A nanobody against a C_GCAxxG_C_C family protein

A histidine on a target helix, with a cysteine on one side and an asparagine on the other, marks the site this nanobody covers. The target is a C_GCAxxG_C_C family protein from Thermodesulfobacteriota, possibly just one domain of it. Nothing here is measured in a lab: every structure and outcome comes from computation.

Target sequence: MVEATTSVDRFLNGYGCSQAILTHFCEQFDMDQLTALKISSAFPAGMQMAGICGAVTGAYMVLGLNFADQESCHSAGRTQVYEAVAEFTQRFRECHNTLDCKELLGCNIMTAEGKATADQENLFKTVCPTFVEDATRILQEMMASPGKPDKTLEVKS

Starting nanobody: QVQLVESGGGLVQAGGSLRLSCTASGRTSSIMLIAWFRQAPGKERDRVSAINWSFGTTWYHDSVKGRFTISRDNAKNTVYLQMNSLKPEDTAVYYCAALGRGRRPNNPEDFYWGQGTQVTVSS

Here is the predicted structure of the unmutated complex.
């Protein structure tokens, strides 16, 4: 029997934060693993700019998959997605105060000095797993809402 | 909101071993990381080792790799630092420190600190 792979397990085995999250959720939305991996590949390391954490941008991709539909091609049709983004953002800030990669890590990993700090202290392995775990938990809680049908979610190990 | 109590320090001959303990209480669910620091007389406080509270991933300073092992006992909210093959240069006050969610890992003021425990390694 094959055990379900958690987002944190994926992250610890080399996936970027955004990749670990999107690939964990993608199949319940009929998105294959390779497509999810590719789409999310530009977002780790705060979108390669030490900006918004990859755990957060990966979560936003999942929110789009869950809350958007054909009407989201129009701005009025995106209201549900934007409300989900605001709720996720609020919950993540309650845990971590910020979404910003360099504030979360205390260094700017796009500089040689900041990258050396993160590597020397192993921050990607000792700190970042918590961001991936918390983002995943928040997503699970939001998608388990009683008012939202669970069309494809069936994850058993 | 997090309190830390260290124990296990003492005097040991070079080549010996000690095991430090750090027990956390209070809002331990907010803890992201536990780290050990040390400060020798006249020197800055240096980070020695760290462990992720939930997932047990570890870090070691190069000066202690292969000799020190950090571990966690979830049931006791306790982190251990097993120190083997001790050298006189390991002599220092050792501090346990906890980093909570929402805090920065490279800012000492963001950590909750224990009181420190003296480790003395004689020649």
């Amino acid at each position: 029997m094959v055990e379900a792979t958690t987002s944190v397990d994926r992250f610890l085995n080399g996936y970027g934060c955004s990749q670990a999250i999107l690939t964990h959720f993608c199949e319940q939305f009929d998105m294959d693993q390779l497509t999810a991996l590719k789409i999310s590949s530009a977002f780790p390391a705060g979108m390669q700019m030490a900006g918004i954490c990859g755990a957060v941008t990966g979560a936003y991709m999942v929110l789009g998959l869950n809350f958007a539909d054909q009407e989201s091609c129009h701005s009025a049709g995106r209201t549900q997605v934007y409300e989900a983004v605001a709720e996720f953002t609020q919950r993540f800030r309650e845990c971590h105060n910020t979404l910003d990669c360099k504030e979360l890590l205390g260094c700017n990993i796009m500089t040689a000095e900041g990258k050396a700090t993160a590597d020397q202290e192993n921050l990607f392995k000792t700190v970042c797993p918590t961001f991936v775990e918390d983002a995943t938990r928040i997503l699970q809680e939001m998608m388990a809402s009683p008012g939202k049908p669970d069309k494809t979610l069936e994850v058993k190990s | 909101q997090v309190q830390l109590v260290e124990s296990g320090g003492g005097l040991v001959q070079a080549g010996g071993s000690l095991r430090l303990s750090c027990t956390a209480s209070g809002r331990t669910s907010s803890i992201m990381l536990i780290a050990w620091f040390r400060q020798a007389p006249g020197k800055e406080r240096d980070r020695v080792s760290a462990i992720n509270w939930s997932f047990g991933t570890t870090w070691y300073h190069d000066s202690v790799k292969g000799r020190f092992t950090i571990s966690r006992d979830n049931a006791k909210n306790t982190v251990y630092l097993q120190m083997n093959s001790l050298k006189p240069e390991d002599t220092a006050v050792y501090y346990c420190a906890a980093l909570g969610r929402g805090r920065r890992p490279n800012n000492p003021e963001d950590f909750y600190w224990g009181q420190g425990t003296q480790v003395t390694v004689s020649s």

Residues are numbered sequentially along each chain, not by an antibody scheme. Every replacement is in the binder, and each mutant is built on, and compared with, the best design so far.

1. Q: Binder F55, in CDR2, rests on target V8, P129 and E133. Does the F55→T mutant gain or lose affinity? A: Neither; predicted affinity is about the same, and F55 stays. Threonine reaches only V8, and binder T57, T58 and W59 each lose a contact, while binder S54 gains a hydrogen bond to target E133. That bond may offset the losses.

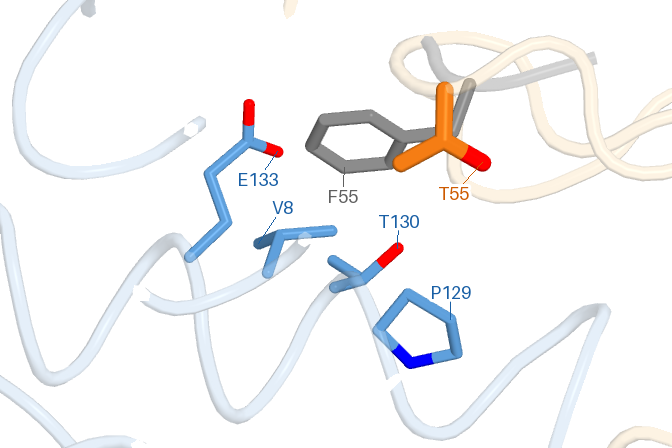
F55→T near target V8, P129 and E133, with the old side chain gray, the new one orange and target residues blue. These views use one predicted model apiece and draw its polar contacts as dashes; some don't hold up in repeat predictions, and the text doesn't count them.

2. Q: Is the interaction likely to be reinforced by F55→D, which replaces that same ring on target V8, P129 and E133? A: No, likely undermined severely, and F55 stays. The mutant has no reliable modelled placement. Since similarly small threonine is tolerated, charge is the probable cause: aspartate would sit beside nonpolar side chains and the negative E133.

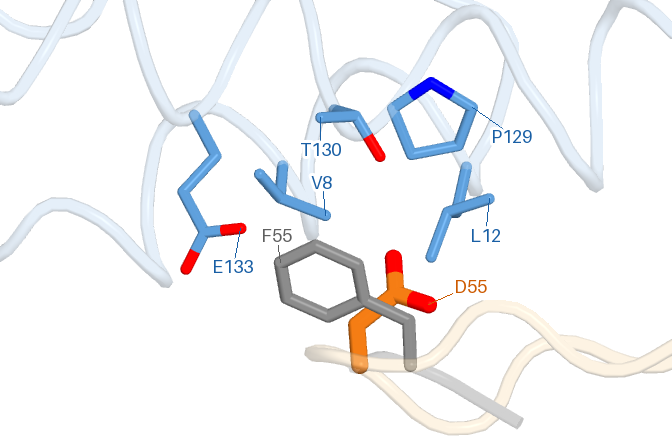
F55→D with target V8, L12, P129 and E133.

3. Q: Binder T58, in CDR2, hydrogen-bonds through its backbone to target N122. What is the expected effect of T58→Y? A: It is expected to enhance binding, and Y58 is carried forward. Tyrosine keeps the same backbone bond and adds no contact, so the interface does not explain the gain.

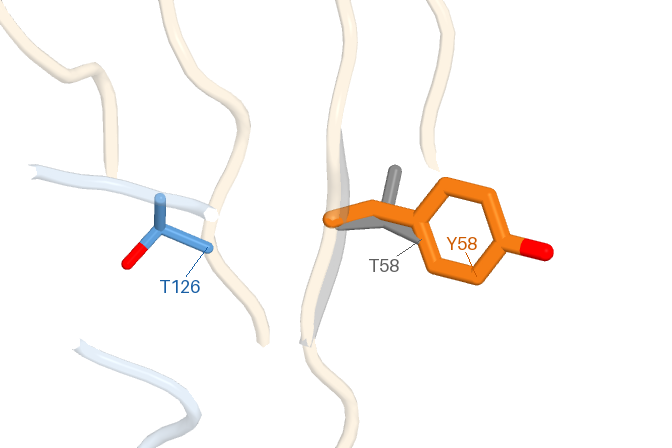
T58→Y with target T126.

4. Q: In CDR2, binder S54 grazes target E133, while F55 covers V8, P129 and E133. Is S54→K + F55→I an improvement or a regression? A: A predicted regression, so it is dropped. K54 forms a salt bridge with E133, but binder R101 loses its own, and I55 touches only V8 and P129. The lysine may simply compete with the arginine, though neither replacement is tested alone.

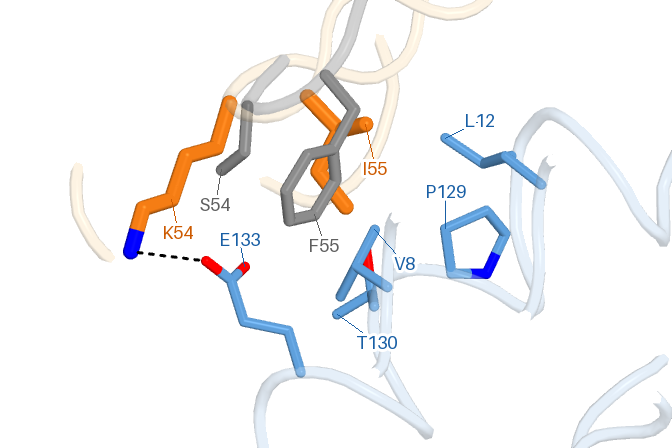
S54→K + F55→I with target V8, P129 and E133.

5. Q: Binder G102, in CDR3, uses its backbone to hydrogen-bond with target N97 and the backbone of C95. Is G102→Q good or bad news for binding? A: Bad news in the prediction, and glycine stays. Glutamine keeps the N97 bond, leans on that residue and bonds to the target's E94 backbone, but the C95 bond goes. Binder M32 and R101 also gain contacts, to no avail. The loop may need a backbone shape that glycine adopts most easily.

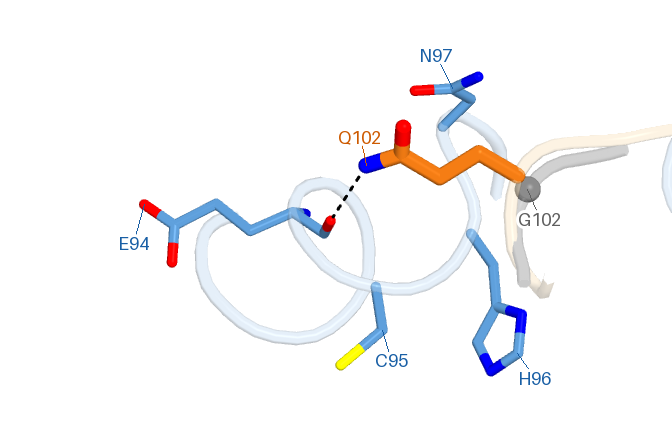
G102→Q with target E94, C95, H96 and N97.

6. Q: Binder N52, in CDR2, lies against target T126 and hydrogen-bonds to its backbone and to T130. Does the N52→I mutant gain or lose affinity? A: It is predicted to lose a great deal, and is discarded. No dependable binding arrangement emerges. Isoleucine's side chain cannot form hydrogen bonds, so it would probably leave these polar groups covered but unpartnered.

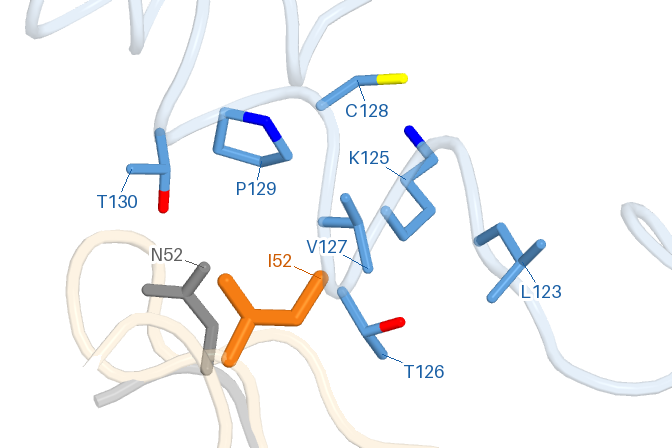
N52→I, laid onto the earlier design's pose, with target T126, V127 and T130.

7. Q: Binder S54 just brushes target E133, while R101, in CDR3, touches H96 and T130 and forms salt bridges with E133 and D134. Is the interaction likely to be reinforced by S54→M + R101→L? A: No, likely undermined badly, so both are dropped. The mutant cannot be placed on the target with confidence. Losing a positive charge beside two acidic residues is a plausible cause, but the methionine may contribute.

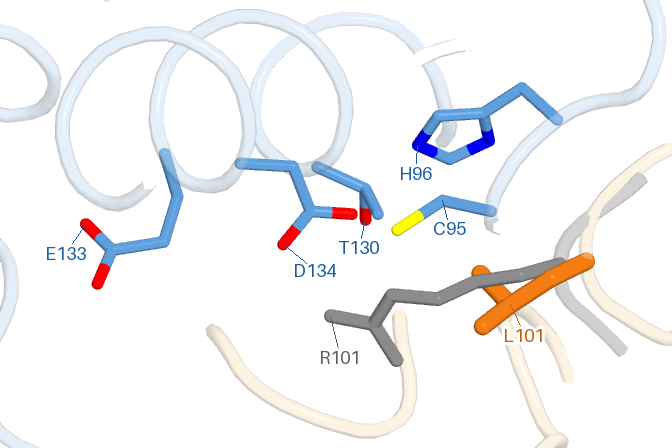
R101→L with target H96, T130, E133 and D134.

8. Q: Binder G102 still makes its backbone bonds to target C95 and N97. What is the expected effect of G102→F? A: It is expected to diminish binding sharply, and is set aside. The ring lies across target E94, C95, H96 and N97, and binder R101 gains a backbone bond to H96, but both of glycine's bonds disappear. Added packing seems a poor substitute for the original backbone fit.

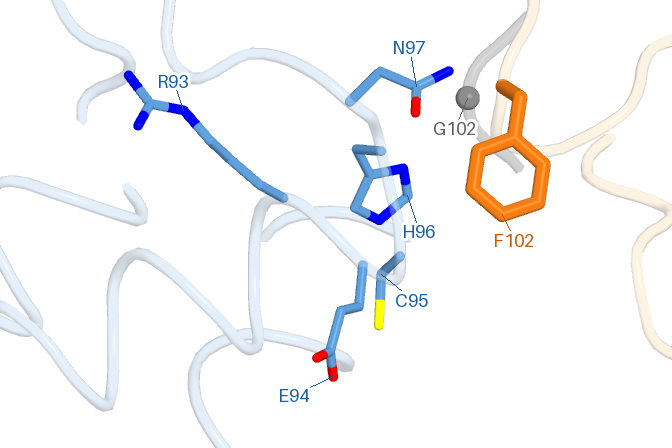
G102→F with target E94, C95, H96 and N97.

9. Q: Binder L33, in CDR1, sits against target T126. Is L33→F an improvement or a regression? A: A large predicted regression, so leucine remains. Phenylalanine contacts target V127 instead of T126. The bulkier, stiffer ring may not fit the space leucine occupies, although this small change in contacts hardly explains so large a loss.

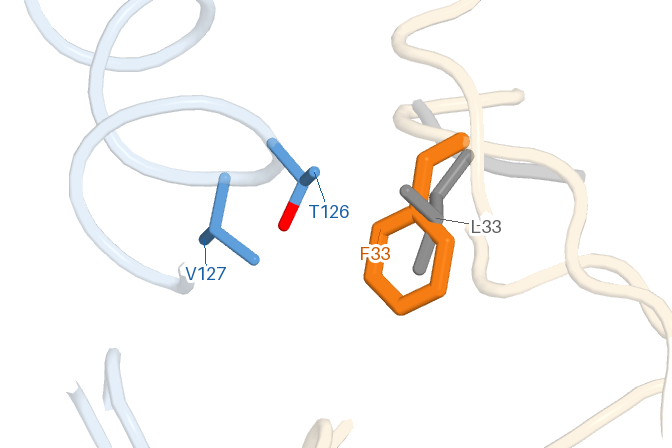
L33→F with target T126 and V127.

10. Q: Binder M32, also in CDR1, nestles against target V127 and T130. Is M32→I good or bad news for binding? A: Good news in the prediction, and I32 joins Y58 in the best design so far. Isoleucine keeps both partners, while binder R101 stops touching T130. The contacts reveal no gain; perhaps a branched, less flexible side chain covers this patch with less freedom to lose.

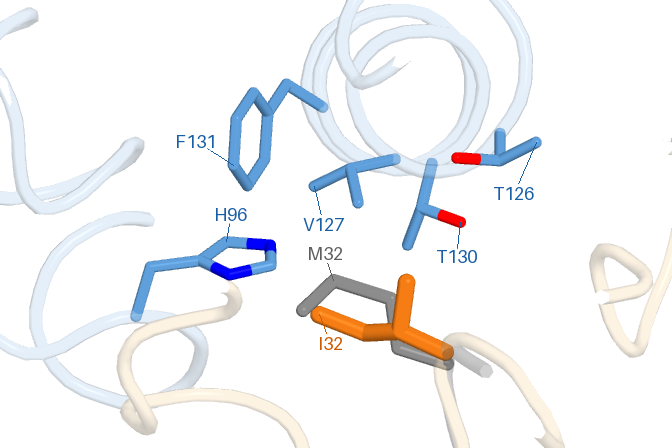
M32→I with target V127, T130 and F131.

11. Q: Binder S54 lies at the fringe of target E133, and P105, in CDR3, tucks against L105, L123 and V127. Does the S54→N + P105→V mutant gain or lose affinity? A: It loses much of its predicted affinity, and neither replacement is kept. N54 hydrogen-bonds to E133 and V105 keeps all of proline's partners, so the contacts do not account for the drop. Proline may hold the loop in shape, but the two effects cannot be separated.

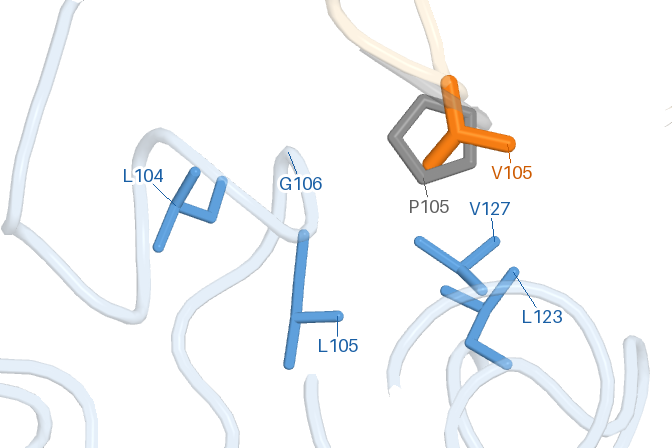
P105→V with target L105, L123 and V127.

12. Q: With binder P105 on the nonpolar patch of target L105, L123 and V127, is the interaction likely to be reinforced by P105→E? A: No, likely undermined greatly, and proline stays. Glutamate leaves the patch, bonding to target H96 and touching L104. Other CDR3 contacts shift too, with binder N106 losing target G106. A charge probably suits this patch poorly, and, as with valine, proline's restraint on the backbone is gone.

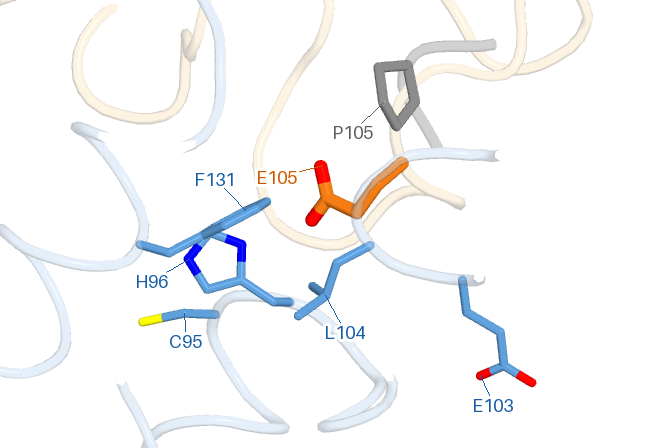
P105→E, with the old binder laid onto the new pose, near target H96, E103 and L104.

13. Q: Binder T57, in CDR2, touches target L12 and hydrogen-bonds to the backbone of K125. What is the expected effect of T57→D? A: It is expected to diminish binding, so T57 is retained. Aspartate touches L12 and K125, but loses the hydrogen bond and forms no salt bridge with the lysine. Threonine probably fits because it offers both a hydroxyl for the backbone and a methyl for the leucine.

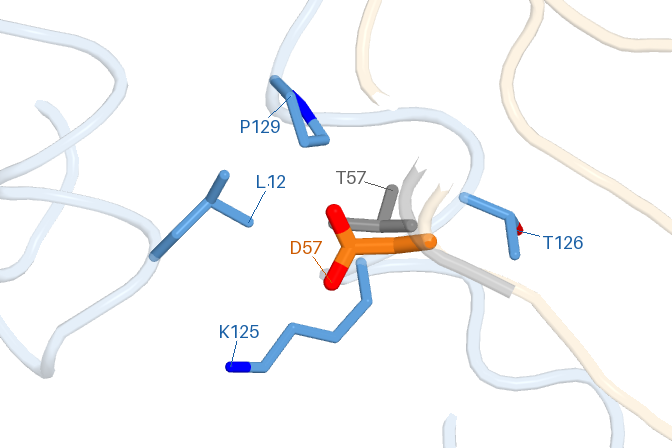
T57→D with target L12, K125 and T126.

14. Q: In the best design so far, binder R101 rests on target H96 and forms a salt bridge with D134. Is R101→N an improvement or a regression? A: A steep predicted regression, and arginine stays. Asparagine touches target C95 and H96, but the salt bridge is gone. Together with the earlier mutant containing R101→L, this suggests a need for a long, positive side chain.

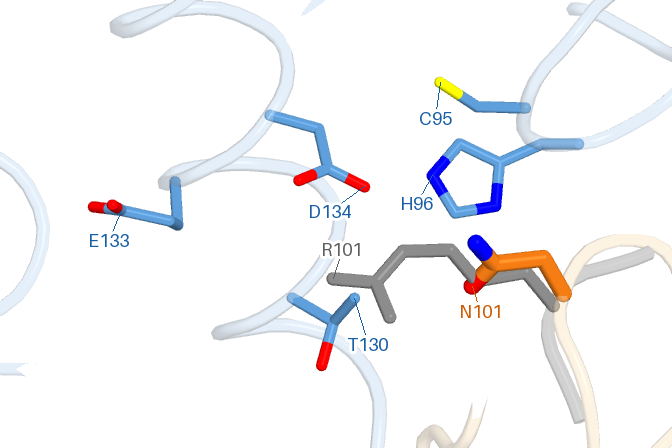
R101→N with target C95, H96 and D134.

15. Q: Binder G102 now hydrogen-bonds through its backbone to target N97. Is G102→S good or bad news for binding? A: Very bad news in the prediction, so glycine remains. Serine bonds backbone to backbone with target C95 and touches H96 and N97, but loses the N97 bond. Small serine fares worse than glutamine, which points to backbone geometry more than bulk.

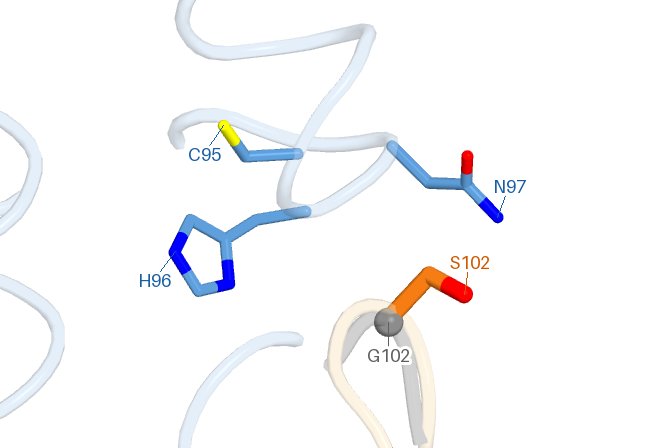
G102→S with target C95, H96 and N97.

16. Q: Binder F55 covers target V8, P129 and E133, and G102 bonds to N97. Does the F55→H + G102→N mutant gain or lose affinity? A: It is predicted to lose heavily, and is dropped. H55 keeps V8 and P129 and hydrogen-bonds to E133, while N102 only skims target E94 through N97. The other G102 mutants make asparagine the likelier cause, but this pair cannot prove it.

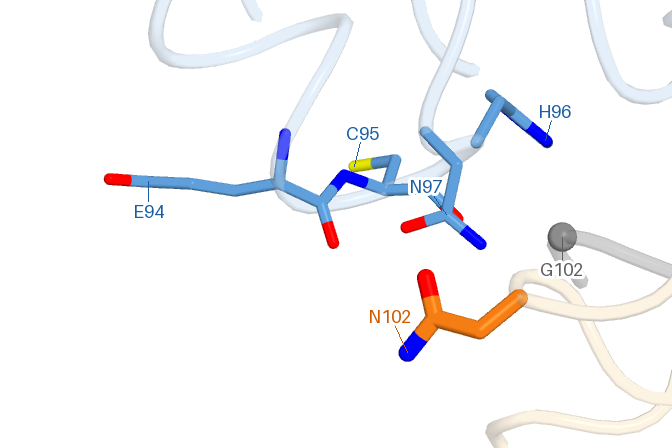
G102→N with target E94, C95, H96 and N97.

17. Q: Binder W59, in CDR2, spreads over target Q120, E121 and N122 and hydrogen-bonds to the Q120 backbone. Is the interaction likely to be reinforced by W59→L? A: No, likely left about as it is, and W59 stays. Leucine keeps E121 and N122 but loses Q120, while binder N106 gains a bond to the backbone of target L105. The large ring appears dispensable.

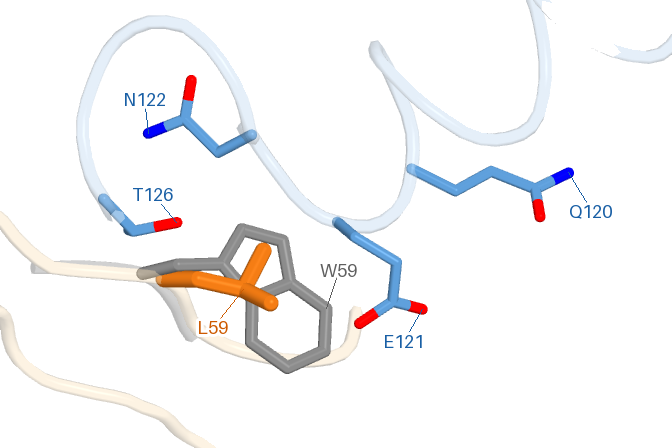
W59→L with target Q120, E121 and N122.

18. Q: In CDR3, binder R103 makes only glancing contact with target L104, while N106 touches G106 and bonds to its backbone. What is the expected effect of R103→G + N106→T? A: It is expected to enhance binding, and both are kept. T106 bonds to the backbones of target L105 and G106 and fits against G106, C107 and T117. G103 stays peripheral, and binder L33 loses target T126. Threonine's wider contacts may help, as may glycine's flexibility, but neither is tested alone.

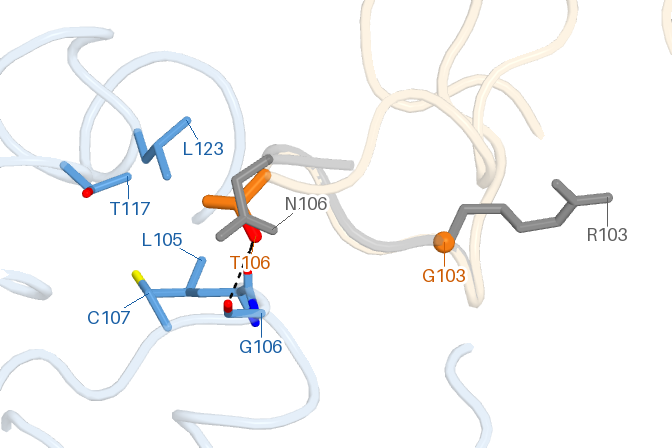
R103→G + N106→T with target L105, G106, C107 and T117.

The best design overall carries M32→I + T58→Y + R103→G + N106→T. Its interface is modelled with confidence, and it is predicted to bind far better than the starting nanobody.

Final nanobody: QVQLVESGGGLVQAGGSLRLSCTASGRTSSIILIAWFRQAPGKERDRVSAINWSFGTYWYHDSVKGRFTISRDNAKNTVYLQMNSLKPEDTAVYYCAALGRGGRPTNPEDFYWGQGTQVTVSS

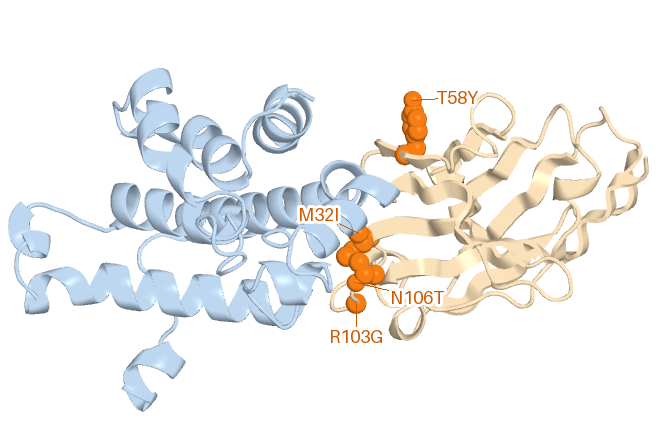
The whole final complex, with the target pale blue, the binder pale orange and the side chains that differ from the start as orange spheres.

What does this target want from a binder? In CDR3, the predictions favor a long, positive R101 reaching past target H96 to D134, glycine at 102, and P105 on the nonpolar patch of target L105, L123 and V127. They also favor T106 along the target's L105 and G106 backbone, at least when paired with G103. In CDR1 and CDR2, they favor branched I32 on target V127 and T130, hydrogen-bonding N52 at T126 and T130, and T57 at the K125 backbone. Binder Y58 is preferred for reasons the contacts do not show, and framework R47 forms a salt bridge with target E121 that no mutant tests.

Binder positions 55 and 59 look more forgiving, accepting threonine and leucine respectively. The predictions argue against acidic side chains at binder positions 55, 57 and 105, phenylalanine at 33, isoleucine at 52, removing the charge at 101, and every side chain tried at 102, even those that add contacts.